Researcher: A histidine on a strand of our target, major sperm protein from Rhabditida, lies in the middle of the site that this helical minibinder covers.

The target sequence is MAQSVPPGDIATQPGTKIVFNAPYDDKHTYHIKVTNSSARRIGWAFKTTNMKRLGVDPAAGVLDPKENALIAVSCDAFAYGQEDTNNDRVTIEWTNTPDGAAKQFRREWFQGDGMVRRKNLPIEYNP

The starting binder is SNYEDLLEEFEFLKENKEQLVKKGFVGSALREAEDVLENMKKAGFPPEEIKEMEEIVEYLKREKAKQ

Here is the predicted structure of the unmutated complex.
């Protein structure tokens, strides 16, 4: 059964963190590339620590093996040095899709007994 | 900003500029590229890398103009 198999690896570029650069008086948008390096189709979704200031587009999708997605990560203007940003991050979660499922993201894939893997990308803000 | 972080962003844009355009991100990619170029200049990157980044910005400007 496909959902009883643990999800394989993904790769992200950047691999370890997301960095925004000053000044923070305007919106900044950078991009992440997510690659499914496993042998099975996955469903993936992003979360952020601050839904009001940080945006992710697209926030969810499906990737066949070796396929990649480009995701915009944005940060609205804010008072740098006055907000607590120390725990800011985006998180990608992913899981194998059920056998026979259409290639269209379904939230319920994350709500069953199948294994969900997670990767955090901390956000750093250069002064 | 951190020199190594800027280098990583520069390399990302070199690898992915065409795919960013294909996926409909030309506007946000141009804004990112302009920010990266400005910060590379402030950080004192070698002139040849500055020129490469300027070419990426120019490429994205041309692609945006086709929109």
């Amino acid at each position: 059964m496909a959902q009883s198999v643990p999800p394989g690896d993904i790769a992200t570029q950047p691999g370890t963190k997301i960095v925004f650069n000053a000044p923070y008086d305007d919106k900044h948008t950078y991009h992440i590339k997510v690659t499914n390096s496993s042998a099975r189709r996955i469903g993936w979704a992003f979360k952020t620590t601050n839904m009001k200031r940080l945006g992710v587009d697209p926030a969810a999708g499906v990737l066949d093996p070796k396929e990649n997605a480009l995701i915009a990560v944005s940060c609205d203007a804010f008072a740098y040095g006055q907000e607590d940003t120390n725990n800011d991050r985006v998180t990608i979660e992913w899981t194998n899709t059920p056998d026979g499922a259409a290639k269209q993201f379904r939230r319920e894939w994350f709500q069953g007994d199948g294994m969900v893997r997670r990767k955090n990308l901390p956000i750093e803000y250069n002064p | 900003s951190n020199y190594e972080d800027l280098l990583e962003e520069f390399e990302f844009l070199k690898e992915n500029k065409e795919q960013l355009v294909k996926k409909g991100f030309v506007g946000s990619a141009l804004r990112e590229a302009e920010d990266v170029l400005e910060n590379m200049k402030k950080a004192g990157f070698p002139p040849e890398e500055i020129k490469e980044m300027e070419e990426i910005v120019e490429y994205l400007k041309r692609e945006k103009a086709k929109q």

How do they meet?

Modeller: All structures and binding changes here are computed, not measured. That histidine, the target's His31, is surrounded by binder Phe12 and Leu20 from helix 1 and Phe25 from helix 2, and it hydrogen-bonds with binder Ser28 and Glu32. Further out, binder Asp5 forms a salt bridge with target Lys17.

Researcher: How does Q19K, in helix 1, affect the favourability of binding?

Modeller: Predicted favourability drops sharply. Binder Gln19 hydrogen-bonds to target Asn68 and rests against target Leu70. The lysine variant cannot be placed reliably, so its contacts offer no explanation.

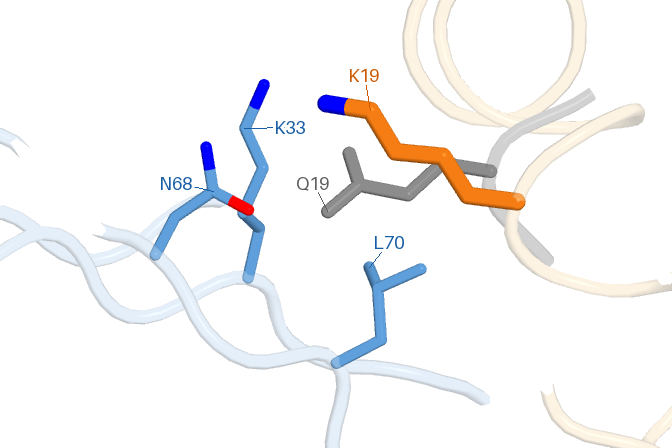
Q19K beside target Lys33, Asn68 and Leu70, with the old side chain gray, the new one orange and target residues blue. Here and below, any dashes link polar atoms that lie close in one sampled model; some don't hold up in repeat predictions, and the text doesn't count them.

Researcher: What does N39Q, in helix 2, do to binding?

Modeller: It greatly enhances predicted binding, and this variant becomes the current lead. Binder Asn39 only grazes target Asn21 and Ala22, whereas glutamine, one methylene longer, settles against Asn21. The extra reach probably helps. Binder Arg31 also gains a hydrogen bond to target Thr29.

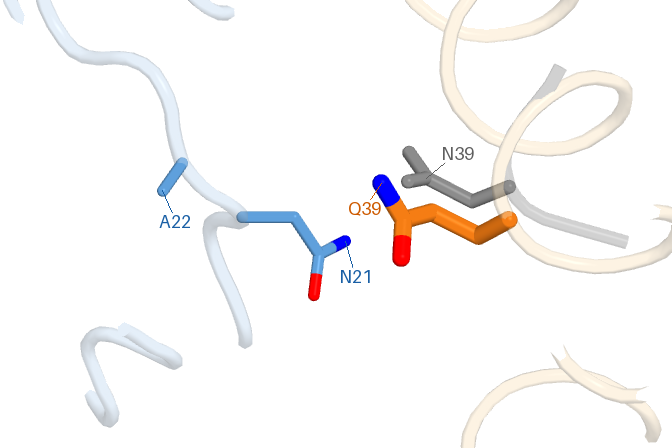
N39Q beside target Asn21 and Ala22.

Researcher: What is the prediction for complex formation with Q19F?

Modeller: It is disfavoured relative to the current lead. The ring lies against target Lys33, Asn68 and Leu70 but cannot make glutamine's hydrogen bond to Asn68, which may be the cost.

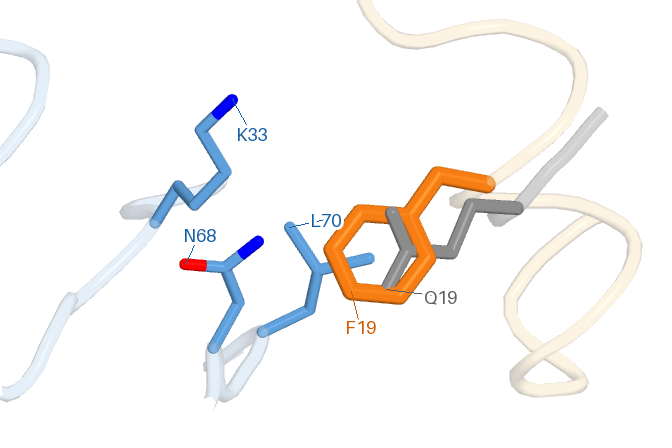
Q19F beside target Lys33, Asn68 and Leu70.

Researcher: Does Q39L bring stronger binding than the current lead's?

Modeller: No, modelled binding weakens. Leucine still touches target Asn21, but the hydrogen bonds from binder Asp35 to that residue and from binder Arg31 to target Thr29 disappear. This polar patch seems to prefer an amide.

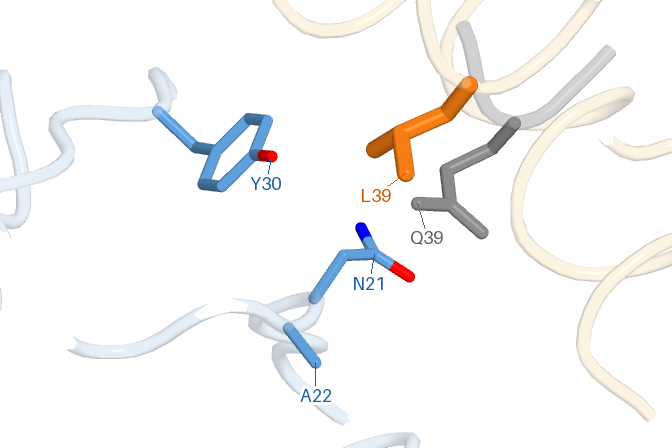
Q39L beside target Asn21, Ala22 and Tyr30.

Researcher: Is the binder worse after S28E/Q39N?

Modeller: Yes, it is predicted to bind far worse, with no dependable arrangement on the target. The variant undoes the helpful glutamine and replaces binder Ser28, which touches target Thr29 and hydrogen-bonds to His31 on the same strand. The glutamate's share of the loss is unclear.

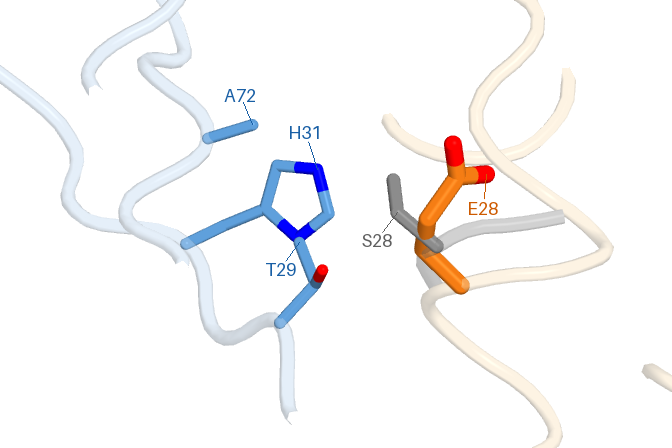
S28E beside target Thr29, His31 and Ala72.

Researcher: How does favourability respond to E9D/F25Y?

Modeller: It falls steeply in the prediction. Shortening binder Glu9, in helix 1, nearly removes its contact with target Tyr30. Binder Tyr25 hydrogen-bonds to the backbone of target Asp57 and Leu70 but loses phenylalanine's contact with target Ala72. Either substitution could be responsible.

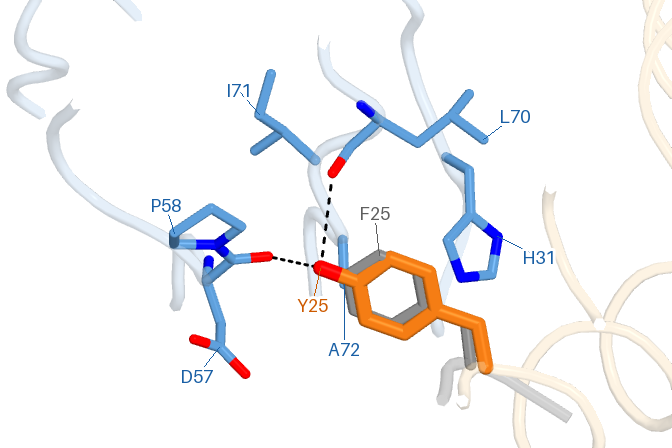
F25Y among target His31, Asp57, Leu70 and Ala72.

Researcher: Explain what F25D does to binding.

Modeller: It impairs computed binding. Binder Phe25 covers the target's His31, Asp57, Leu70 and Ala72, while aspartate offers only a hydrogen bond to His31, and binder Ser28 loses its own bond to that histidine. A small charged group probably suits this partly hydrophobic surface poorly.

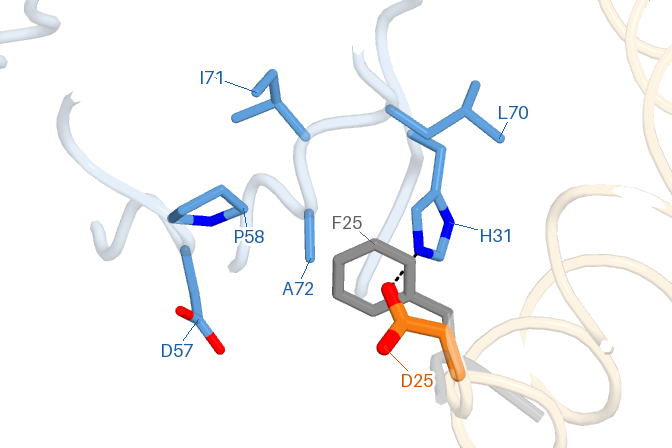
F25D among target His31, Asp57, Leu70 and Ala72.

Researcher: Predict the effect of E32H/E34Q, in helix 2, on complex formation.

Modeller: It is predicted to be favoured, and both substitutions join the current lead. Binder His32 keeps glutamate's hydrogen bonds to the backbone and side chain of target His31 and adds packing against it. Binder Asp35 and Val36 also settle onto target Tyr30. Binder position 34 has no lasting target contact either way, but the two effects are not separated.

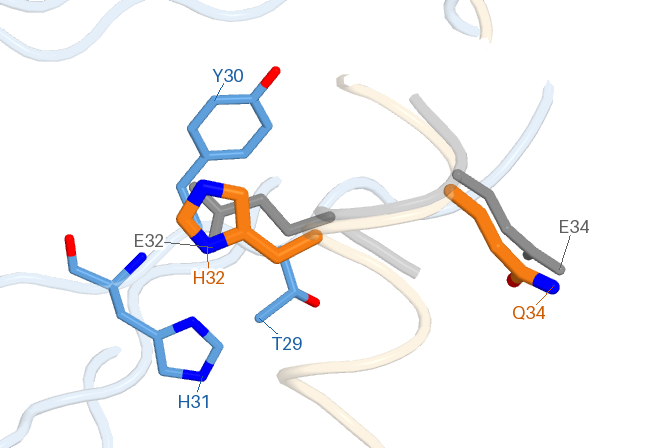
E32H/E34Q with target Thr29, Tyr30 and His31.

Researcher: Does H32E/Q39N strengthen binding?

Modeller: No, predicted binding weakens greatly. Binder Glu32 keeps the hydrogen bonds to target His31 but not the packing, and binder Asn39 lacks the bond that glutamine now makes to the backbone of target Ala22. The earlier result for N39Q alone suggests that this shortening matters.

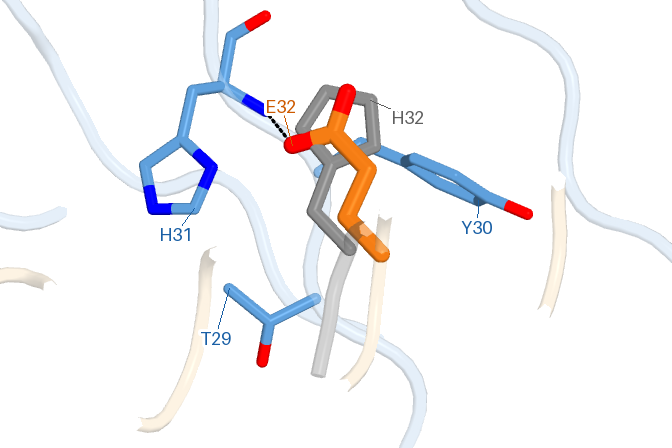
H32E beside target Thr29, Tyr30 and His31.

Researcher: Is the R31S/E49L variant a worse binder than the current lead?

Modeller: No, it is expected to bind better and takes over as the current lead. Binder Arg31, in helix 2, hydrogen-bonds to target Thr29 but sits near the target's positive Lys27. Serine gives up the bond and may relieve that repulsion. Binder position 49, in helix 3, makes no steady target contact, though the leucine could contribute indirectly.

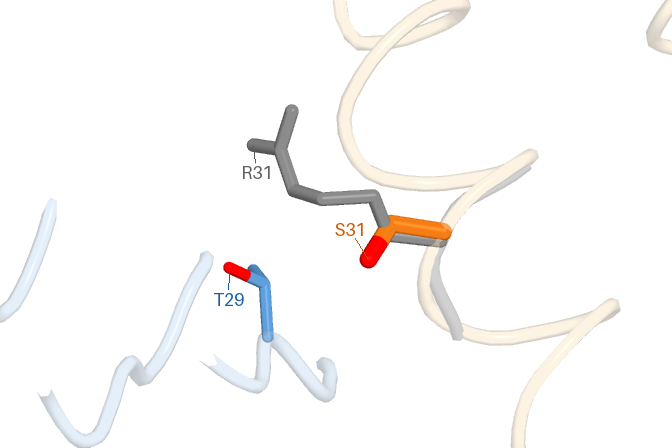
R31S beside target Thr29.

Researcher: What happens to favourability with F12Y/F25V?

Modeller: Computed favourability plunges, and no trustworthy placement emerges. Binder Phe12 normally nestles among the target's Gln13, His31, Ile32, Lys33 and Leu70. An added hydroxyl might fit badly there, or valine might be too short to replace binder Phe25 against target Leu70 and Ala72.

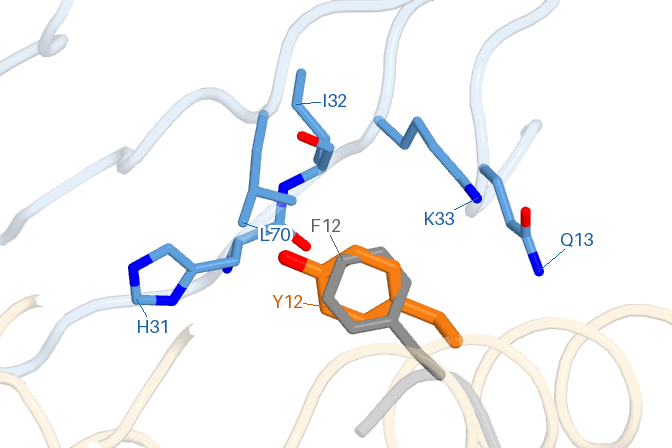
F12Y among target Gln13, His31, Ile32, Lys33 and Leu70.

Researcher: What does L13F, in helix 1, do?

Modeller: It enhances modelled binding and is carried forward. Neither side chain has a steady target contact, so direct contacts do not explain the gain. The ring may adjust how the helix sits, since binder Glu8 gains a hydrogen bond to the backbone of target Gly15, and binder Glu15 and Asn16 gain bonds to target Gln13.

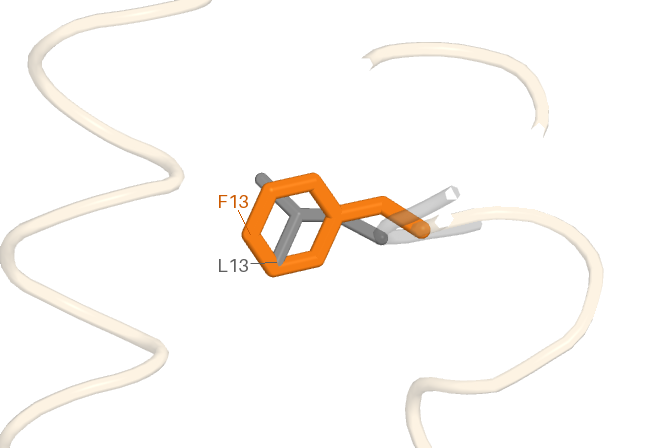
L13F, with no target residue near enough to be drawn.

Researcher: How should complex formation fare with D5L/S28Q?

Modeller: It is predicted to be disfavoured. Binder Leu5, in helix 1, touches target Thr16, Lys17 and Val19 but forfeits the salt bridge. Binder Gln28 leans on target Thr29 and His31 without serine's hydrogen bond. Either lost polar interaction could account for the decline.

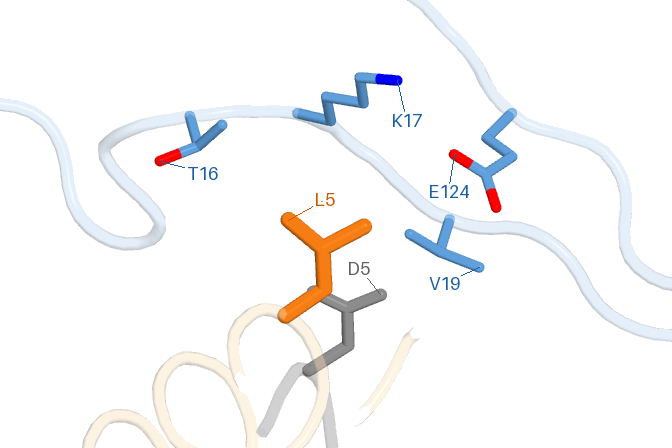
D5L beside target Thr16, Lys17, Val19 and Glu124.

Researcher: Does E9Q/H32E give stronger binding?

Modeller: No, predicted binding about matches the current lead, which stays. Binder Gln9 still touches target Tyr30, and binder Glu32 preserves the hydrogen bonds to target His31 with less packing. The ring at binder position 32 seems dispensable here, unless the two substitutions offset each other.

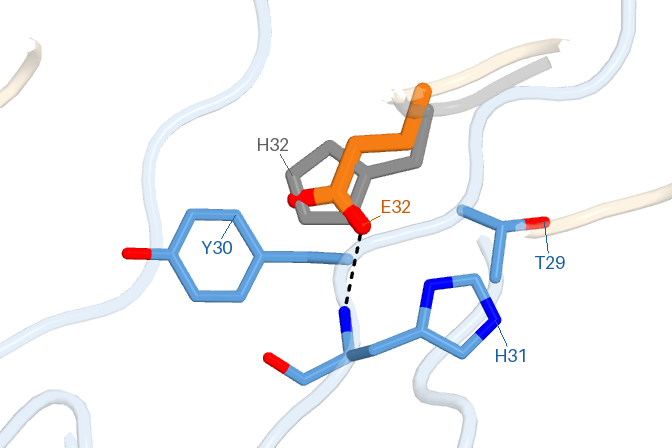
H32E beside target Thr29, Tyr30 and His31.

Researcher: Is binding worse after E8K, in helix 1?

Modeller: Yes, far worse in the prediction. Binder Glu8 rests on target Pro14 and hydrogen-bonds to the backbone of target Gly15. Lysine holds no steady contact, and the binder docks differently. The reversed charge may be unable to sustain that link to the target's loop.

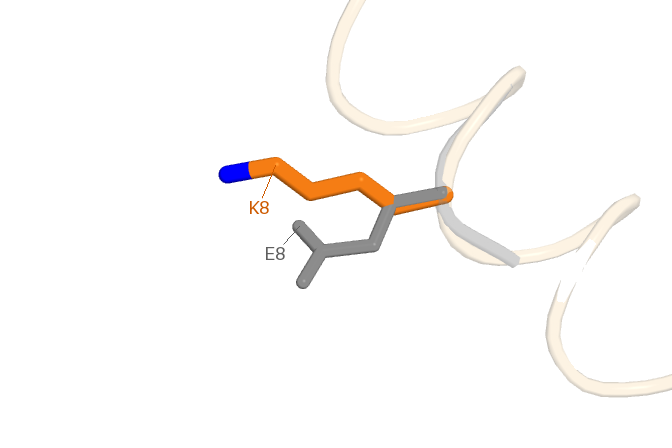
E8K, with the old binder laid onto the new pose and no target residue near enough to be drawn.

Researcher: How is favourability affected by D5Y/S28N?

Modeller: It is essentially unchanged in the model, so the current lead stays. Binder Tyr5 trades the salt bridge for broader packing on target Pro14, Lys17, Ile18 and Val19, plus a hydrogen bond to that valine's backbone. Binder Asn28 loses serine's bond to target His31. Gains and losses may cancel.

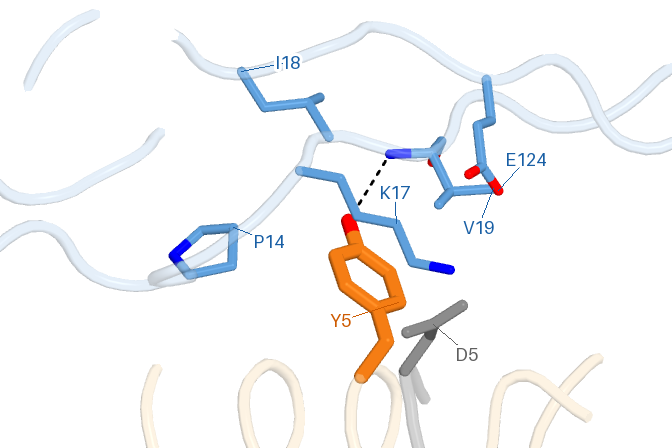
D5Y beside target Pro14, Lys17, Ile18 and Val19.

Researcher: Explain the effect of F12L.

Modeller: It impairs predicted binding. Leucine still meets target Gln13, His31 and Ile32 but no longer reaches target Lys33 or Leu70, and binder Glu15 and Asn16 lose their hydrogen bonds to target Gln13. The broad ring apparently fills this space better.

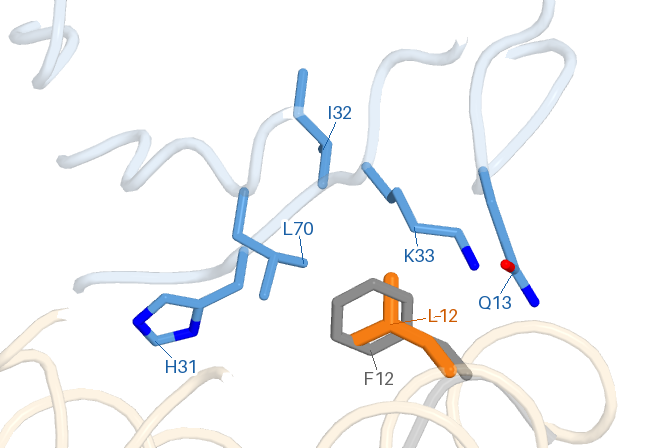
F12L among target Gln13, His31, Ile32, Lys33 and Leu70.

Researcher: What is expected of complex formation with E11L/F25W?

Modeller: It is predicted to be strongly disfavoured. Binder position 11, in helix 1, only brushes target Gln13 before and after. Binder Trp25 leaves target Asp57 but adds target Pro58 and Ile71 to the ring's partners. These contacts do not explain so large a loss.

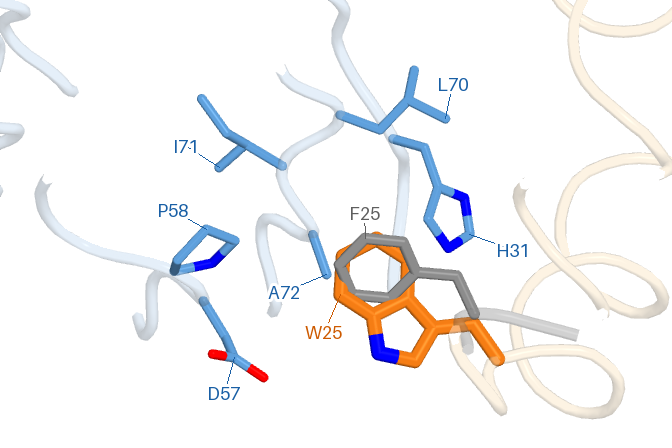
F25W among target His31, Pro58, Leu70, Ile71 and Ala72.

Researcher: Does D5E/F25W bind more strongly than the current lead?

Modeller: No, computed binding is about the same, and neither substitution is kept. Binder Glu5 touches target Lys17 without the salt bridge, while binder Trp25 covers target His31, Leu70, Ile71 and Ala72. Tryptophan thus seems tolerable in some settings, and the previous loss cannot be assigned to it alone.

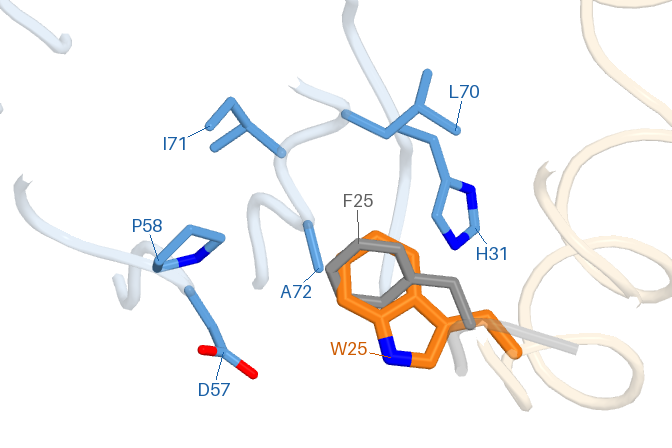
F25W among target His31, Asp57, Leu70, Ile71 and Ala72.

Researcher: Which design is best overall?

Modeller: The one carrying L13F/R31S/E32H/E34Q/N39Q/E49L, which has a confidently modelled interface and is predicted to bind far better than the start.

Its sequence is SNYEDLLEEFEFFKENKEQLVKKGFVGSALSHAQDVLEQMKKAGFPPELIKEMEEIVEYLKREKAKQ

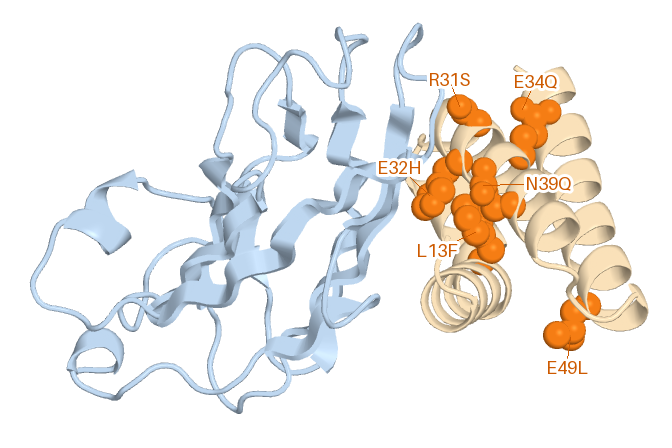
The final complex, with the target pale blue, the binder pale orange and side chains that differ from the start as orange spheres.

Researcher: What does this target want from a binder?

Modeller: The predictions favour a hydrophobic centre over target His31 and Leu70, supplied by binder Phe12, Leu20 and Phe25. Beside it, they favour hydrogen bonds to that histidine from a small serine at binder position 28 and from histidine, or possibly glutamate, at 32. At the edges, they favour binder Gln39, long enough to reach target Asn21, binder Glu8 against the target's Pro14 and Gly15, and binder Gln19 beside target Leu70. Binder Phe13 appears to help indirectly, and removing positive charge near target Lys27 may help too.

They argue against shrinking the rings at binder positions 12 and 25, lysine at 8 or 19, phenylalanine at 19, and a shorter or nonpolar side chain at 39. Extra contact alone does not reliably improve predicted binding, particularly when a hydrogen bond or salt bridge is given up for it.